User: An arginine on one helix of large ribosomal subunit protein uL5 meets three consecutive residues of a minibinder. What surrounds it?

The target sequence: MADKYTPRLKGKYDAEIAAAMQAKFGYKNALEIPRIEKITLNMGVGEASQDKKKVTTAAAEMELIAGQKPVITKAKKSIAQFKLREGMPIGCKVTLRRERMYEFLDRLITIAMPRIRDFRGLNPKSFDGRGNYAMGLKEQIIFPEISYDQIEKVRGMDIIVTTTAKTDDEARELLRLFGFPFPQDAAEQQQAA

The starting binder: QEPKIRIFFNPNPKDKKKFFLYFQLLDKNLKYDPSKIYTIELDGARIEKIRELKGGVLQFTVKADKPVTYKERYRLADKAERQLLELLQ

Folding the sequences together gives this model.
Amino acid sequence: MADKYTPRLKGKYDAEIAAAMQAKFGYKNALEIPRIEKITLNMGVGEASQDKKKVTTAAAEMELIAGQKPVITKAKKSIAQFKLREGMPIGCKVTLRRERMYEFLDRLITIAMPRIRDFRGLNPKSFDGRGNYAMGLKEQIIFPEISYDQIEKVRGMDIIVTTTAKTDDEARELLRLFGFPFPQDAAEQQQAA
Amino acid sequence: QEPKIRIFFNPNPKDKKKFFLYFQLLDKNLKYDPSKIYTIELDGARIEKIRELKGGVLQFTVKADKPVTYKERYRLADKAERQLLELLQ
């Protein structure tokens, strides 16, 4: 029997978001309609030169958060100073695509973001000019997979959402339709009216 | 209309028999009572722990008898959801 599984947000994209994007921006070819390509989580471990086990600890936390084993990032020839050599572990990252990407995105928006202290929405200007969004999280403990009493240190991470959109305006609307909680400006409200 | 429960999960890459299963209770008539014992029967798995999170979310720690595939996690989640809808109304 064919029991198809489709993550909720992939289903929403296929049923609603692609059409809404087409209606707003006028794409003529379905392949032109923007989509999310991948989500990258990245942690830098600033004290790695003093204790390499801290990189392993950070990677284990990221593995629980992402549901996928991260790769260790290593120093490129850095300047100078000191205790960093080319090839030394300095952090970790994981790249999520397809089903894991959509499942993580859903957890991020619905479960993790409401746990951010004093959260007032995402910055709608944190796009790179090429349709990619970057956000920083100050505390990994907003993810419930991380046990508050068992961590060595509160760590931040970066989350980068890569899209196929060609402009930031297209990418912002794509992410808004997926449920990214951007604050609305009064000018945007007036234009929608 | 809006679903009454929204489902999320997160696999445990270190233990293929375990995963987290999350239910966001969207319908205000669905009420979780932490002092009450709820029985949810799953084929080939059991619920080891229920944790209430902010925003009306229940986190279940699920332990299966065999390593779970992606499809099997969704089958178990669907079965648990149907029982929750009956138990929490």

Expert: That is target R107. On the binder's first strand, F8 rests against it, F9 makes a backbone hydrogen bond with it, and N10 hydrogen-bonds to it too. The binder's second and third strands reach the target loop carrying P144 and E145, while its helix lies by target Y5 and E103. Every structure and effect on binding here is a computational prediction, not a measurement.

User: What is your verdict on F9->I + Y22->R: a help, a hindrance, or neither?

Expert: A large predicted hindrance. In the starting design, binder F9 lies against target Y5 and E103, while binder Y22 covers target I111 and P144 and hydrogen-bonds to E145. The mutant cannot be placed reliably on the target. Losing either ring could be responsible, and neither swap is kept.

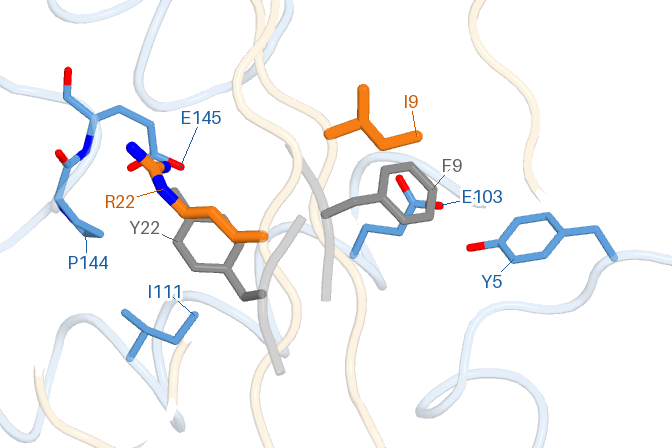
F9->I + Y22->R laid onto the earlier pose, with old side chains gray, new ones orange, and target Y5, E103, I111, P144 and E145 blue. Dashes in these pictures mark polar contacts in a single prediction; a bond that most other predictions lack is treated as absent in the text.

User: With F8->Y + Y70->F, does the binder hold on more firmly?

Expert: No, about as firmly as before in the model. Binder Y8 keeps the old ring's contacts with target D106, R107, T110 and I111 and adds a hydrogen bond to T110. Binder F70, lacking a hydroxyl, loses the bond to target E103 but touches Y5. The changes may offset each other, and the starting design stays.

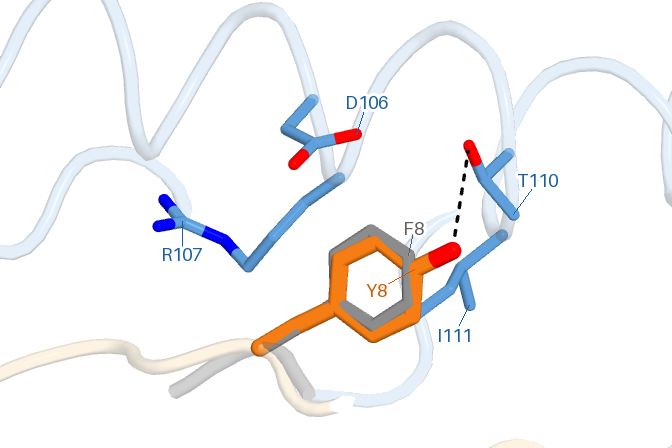
F8->Y beside target D106, R107, T110 and I111.

User: Assume N10->E + L53->S is introduced. Is binding predicted to drop?

Expert: Yes, steeply, with no dependable pose. Binder N10 hydrogen-bonds to target R107, E145 and the backbone of L64 and I65. Glutamate cannot donate hydrogen bonds as that amide does, and may repel E145. Serine also removes the nonpolar bulk that binder L53 sets against target P144, so the blame may be shared.

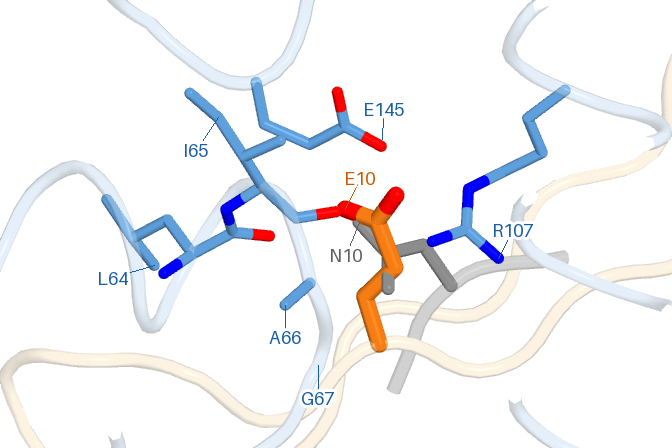
N10->E laid onto the earlier pose, among target L64, I65, R107 and E145.

User: Comment on whether F9->Y + Y22->R favours or disfavours binding.

Expert: It strongly disfavours predicted binding, and again no convincing complex forms. This time binder position 9 keeps an aromatic ring, which turns suspicion toward the loss of binder Y22 from target I111, P144 and E145. The added hydroxyl at position 9 could still carry its own cost.

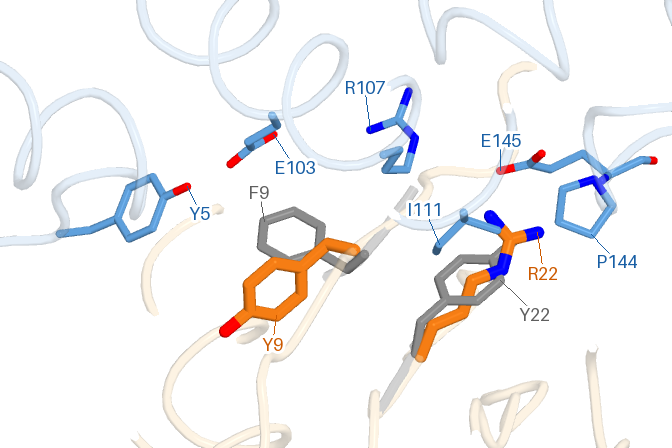
F9->Y + Y22->R laid onto the earlier pose, near target Y5, E103, I111, P144 and E145.

User: Will the target be bound less tightly after R6->K + L53->M?

Expert: Yes, less tightly, by prediction. Binder R6 sits against target R8, two positive charges together, and lysine retains that charge. Methionine replaces the branched leaucine-type shape on target P144 with a more flexible chain. The mutant's placement is uncertain, so contacts cannot explain why such mild swaps hurt.

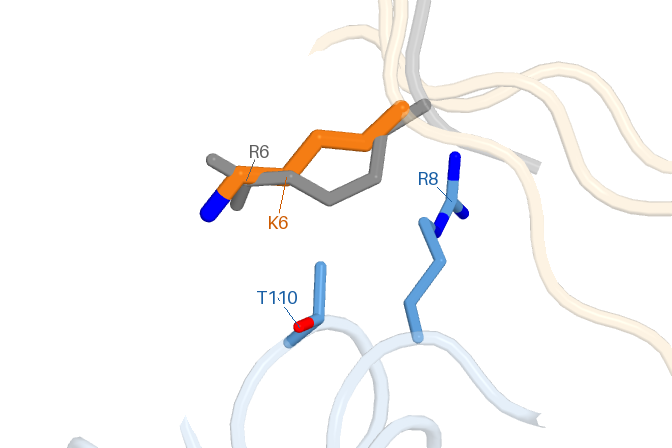
R6->K near target R8 and T110.

User: Is the K14->W + Y22->Q mutant a stronger binder than the best design so far, or a weaker one?

Expert: A much weaker one as modelled, without a trustworthy pose. Binder K14 normally touches target E63 from a loop, where tryptophan adds considerable bulk. Glutamine at binder position 22 can hydrogen-bond but offers no ring to target I111 and P144. That fits a need for tyrosine there, without isolating it.

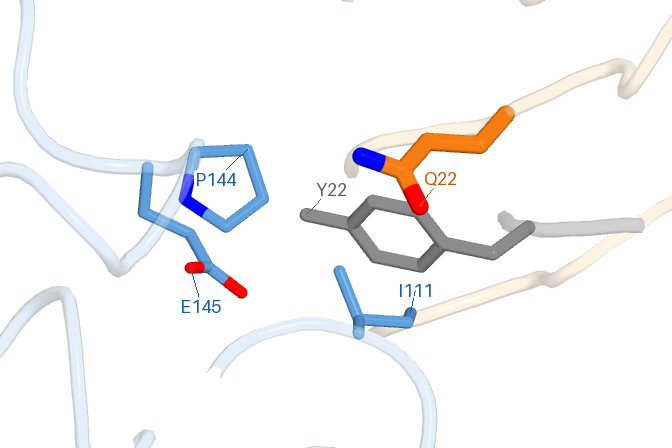
Y22->Q laid onto the earlier pose, beside target I111, P144 and E145.

User: Is R6->Y alone a help, a hindrance, or neither?

Expert: A predicted help, and it becomes the best design so far. Binder Y6 makes no consistent target contact, so the gain plausibly comes from removing a positive charge beside target R8. The binder also shifts: its I5 meets target R8 and its I7 meets D106 and R107, while its F8 leaves D106, R107 and T110.

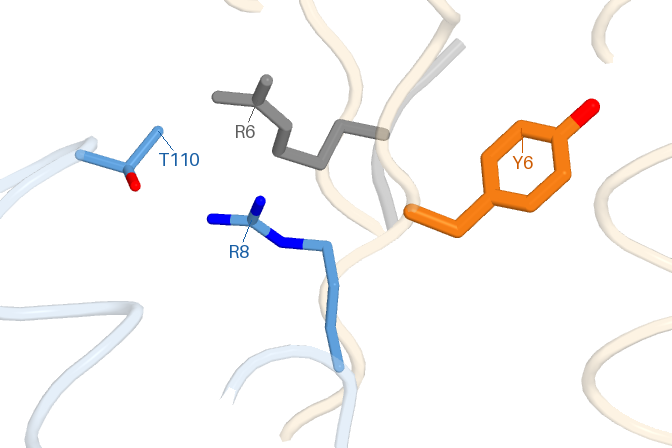
R6->Y near target R8 and T110.

User: If that design takes I5->V + R51->P, does it hold on more firmly?

Expert: No, far less firmly in the prediction, and its position becomes unclear. Valine shortens the binder side chain now touching target R8. Binder R51, although near the positive target R115, hydrogen-bonds to the backbone of target P144. Proline gives up that bond and may distort the third strand.

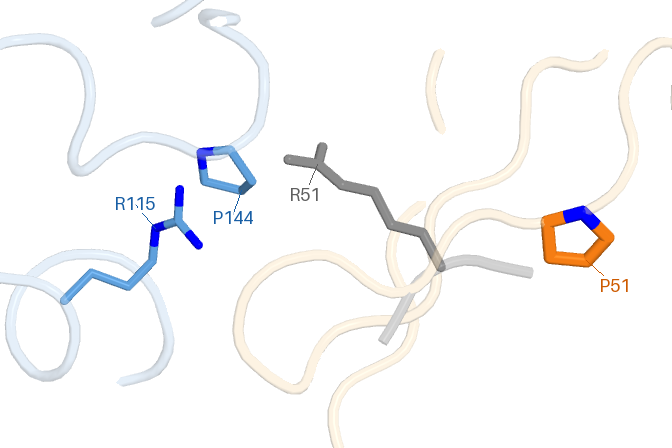
R51->P laid onto the earlier pose, near target R115 and P144.

User: Assume Y70->E + D78->L goes in. Is binding predicted to drop?

Expert: No, it is predicted to rise greatly, and both swaps are carried forward. Binder Y70 gives up contacts with target D3 and Y5, and neither new helix residue touches the target steadily. The pose shifts again. Binder I5 and I7 lose their recent packing, while binder Y6 settles against target R8, hydrogen-bonding to its backbone and to target Y5. The benefit appears indirect, and neither swap can be credited alone.

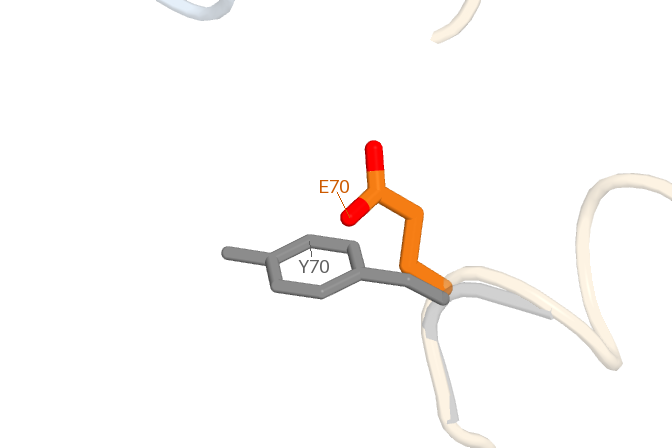
Y70->E with the old binder laid onto the new pose, and no target residue close enough to draw.

User: Comment on whether Y6->R + P11->I favours or disfavours binding.

Expert: It disfavours computed binding. Arginine forfeits the hydrogen bonds of binder Y6 and returns a positive charge to the vicinity of target R8. The bonds from binder I7 to target Y5 and from binder Q24 to target R8 also disappear. Binder I11 touches target G67 just as proline does, making position 6 the likelier cause.

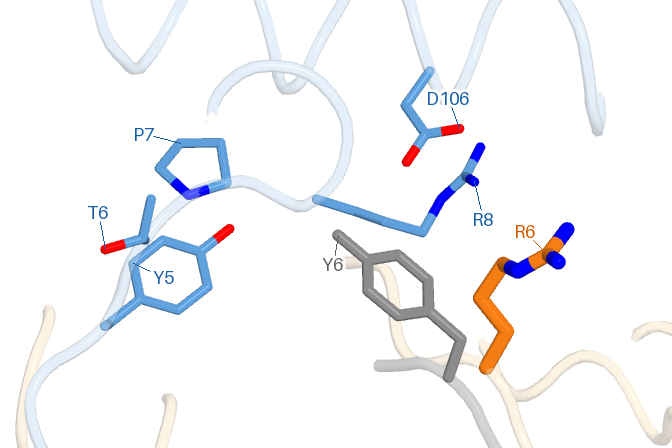
Y6->R among target Y5, T6, P7, R8 and D106.

User: Will the target be bound less tightly after P11->D + R51->Y?

Expert: No, about equally tightly in the model, so neither swap is kept. Binder position 11 trades contact with target G67 for a salt bridge to R100. Binder Y51 loses the bond to target P144 but also removes a positive charge near R115. Meanwhile binder Q59 bonds to the P144 backbone, and binder L53 reaches target I111. Gains and losses seem to balance.

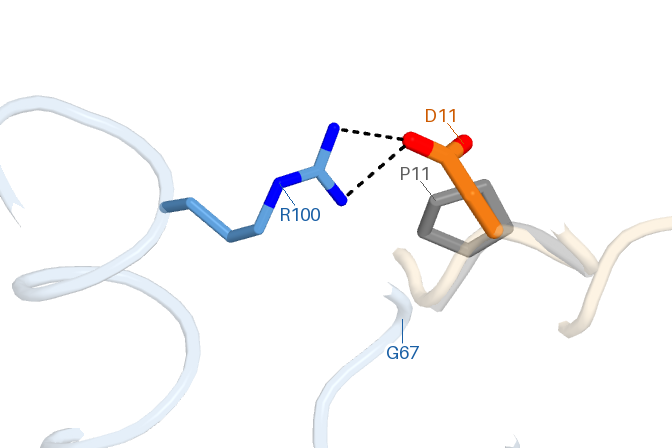
P11->D near target G67 and R100.

User: Which better describes Y6->R + K14->F: stronger than the best design so far, or weaker?

Expert: Much weaker, by prediction. Binder F14 spreads over target A60, E63 and L64, where lysine touches only E63. However, binder R6 again faces target R8, the same hydrogen bonds from binder positions 6, 7 and 24 vanish, and binder N10 stops packing against target E145. Both mutants that restore this arginine fare worse, consistent with charge repulsion.

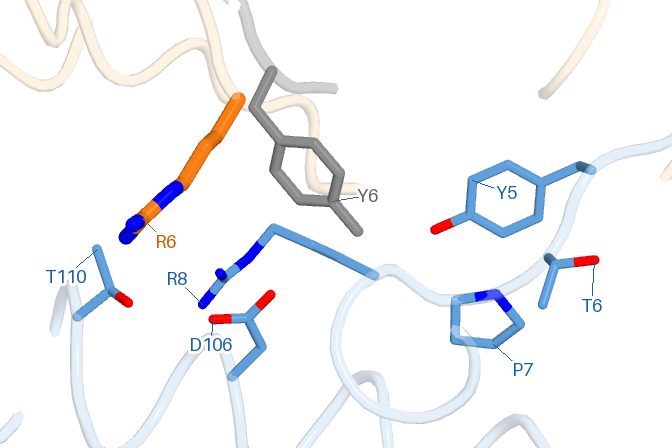
Y6->R near target Y5, R8, D106 and T110.

User: What is your verdict on F8->I + P11->G: help, hindrance, or neither?

Expert: A help in the model, giving a new best design so far. Binder I8 lies against target D106, R107 and T110, whereas phenylalanine covers R107, T110 and I111. Binder G11 only grazes target G67, and binder Y6 and I7 lose their hydrogen bonds to target Y5. These contacts do not readily explain the gain. Isoleucine may suit the strand, or glycine may relax the loop.

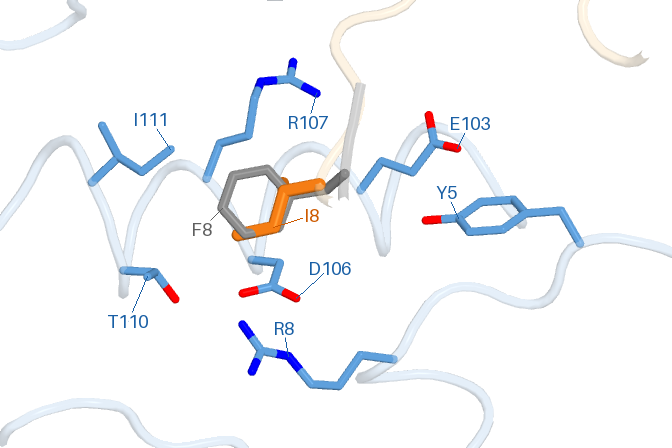
F8->I beside target D106, R107, T110 and I111.

User: With F9->Y + V57->M, does the binder grip more firmly?

Expert: No, its predicted grip is far weaker, although the contacts change little. Binder Y9 keeps its contacts with target Y5 and R107 and adds E103, while binder M57, on the fourth strand, touches target I111 as valine does. Both side chains grow, so crowding is possible, but the cause remains unclear.

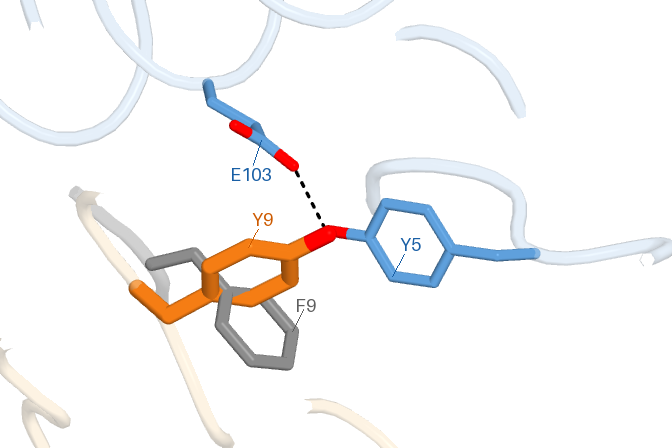
F9->Y beside target Y5 and E103.

User: Assume K54->R + V57->D is introduced. Is binding expected to drop?

Expert: Yes, it is expected to drop sharply. Binder K54 rests on target P114, whereas arginine bonds to that residue's backbone and lies against R115. Binder D57 only skims target T110 and I111, losing valine's packing on I111, and binder E70 ends up near the likewise negative target E103. Placing a charge beside nonpolar I111 is a plausible cost, though the swaps are not separated.

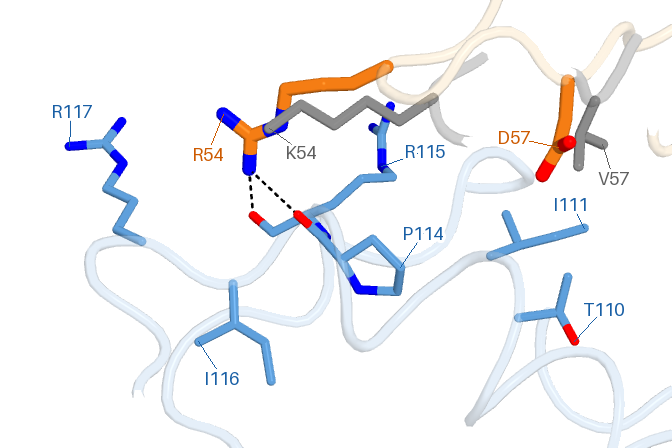
K54->R + V57->D near target T110, I111, P114 and R115.

User: Does Y6->L + Y22->R favour or disfavour binding?

Expert: It heavily disfavours modelled binding, leaving no reliable pose. Leucine's side chain cannot replace the hydrogen bond from binder Y6 to the backbone of target R8. Binder Y22 now touches target R107 as well as I111 and P144, so arginine there may add repulsion while removing the ring.

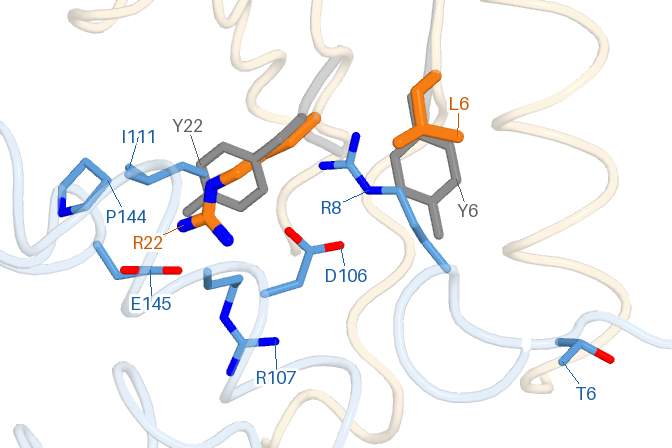
Y6->L + Y22->R laid onto the earlier pose, near target R8, R107, I111, P144 and E145.

User: Will the target be bound less tightly after I37->T?

Expert: No, predicted binding stays about level, and the swap is not kept. Neither isoleucine nor threonine in this binder loop makes lasting contact with the target, which probably explains the indifference.

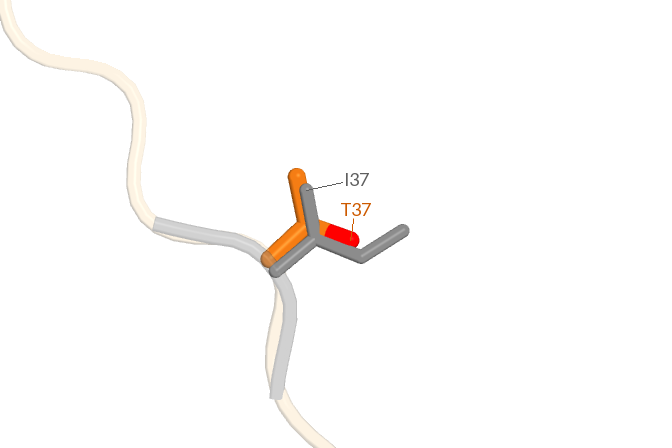
I37->T, with no target residue close enough to draw.

User: Which design comes out best overall?

Expert: The one carrying R6->Y + F8->I + P11->G + Y70->E + D78->L. It is predicted to bind far better than the start, with a confidently modelled interface.

Its sequence: QEPKIYIIFNGNPKDKKKFFLYFQLLDKNLKYDPSKIYTIELDGARIEKIRELKGGVLQFTVKADKPVTEKERYRLALKAERQLLELLQ

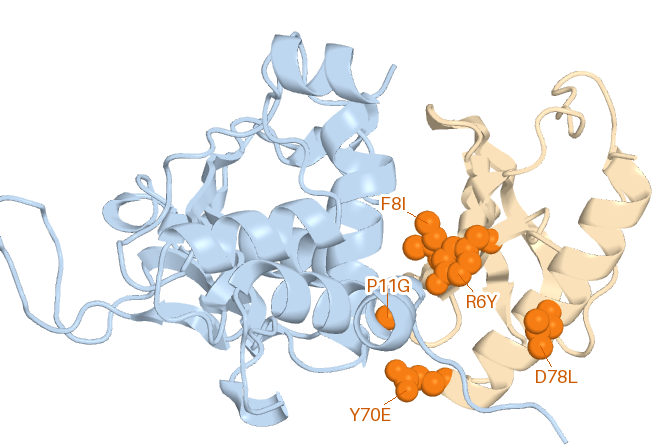
The whole final complex, with the target pale blue, the binder pale orange, and side chains that differ from the start as orange spheres.

User: What does this target want from a binder?

Expert: The predictions favour a first strand fitted closely around target R107. That means nonpolar packing from binder I8, phenylalanine at position 9 against target Y5, and the neutral amide of binder N10 bonding to target R107, E145 and the L64 backbone. At binder position 6 they favour tyrosine over a positive side chain beside target R8, the only improvement traced to a single swap.

Around target I111 and P144, they favour the ring of binder Y22, with its hydrogen bond to target E145, and the nonpolar binder L53 and V57. Binder G11 is supported only together with I8, and binder E70 and L78 only as a pair that seems to act indirectly.

They argue against replacing binder Y22, placing acids at binder positions 10 or 57, putting proline at 51, or enlarging 9 and 57 together. Each of those warnings comes from paired swaps, so the blame on any one residue remains an inference.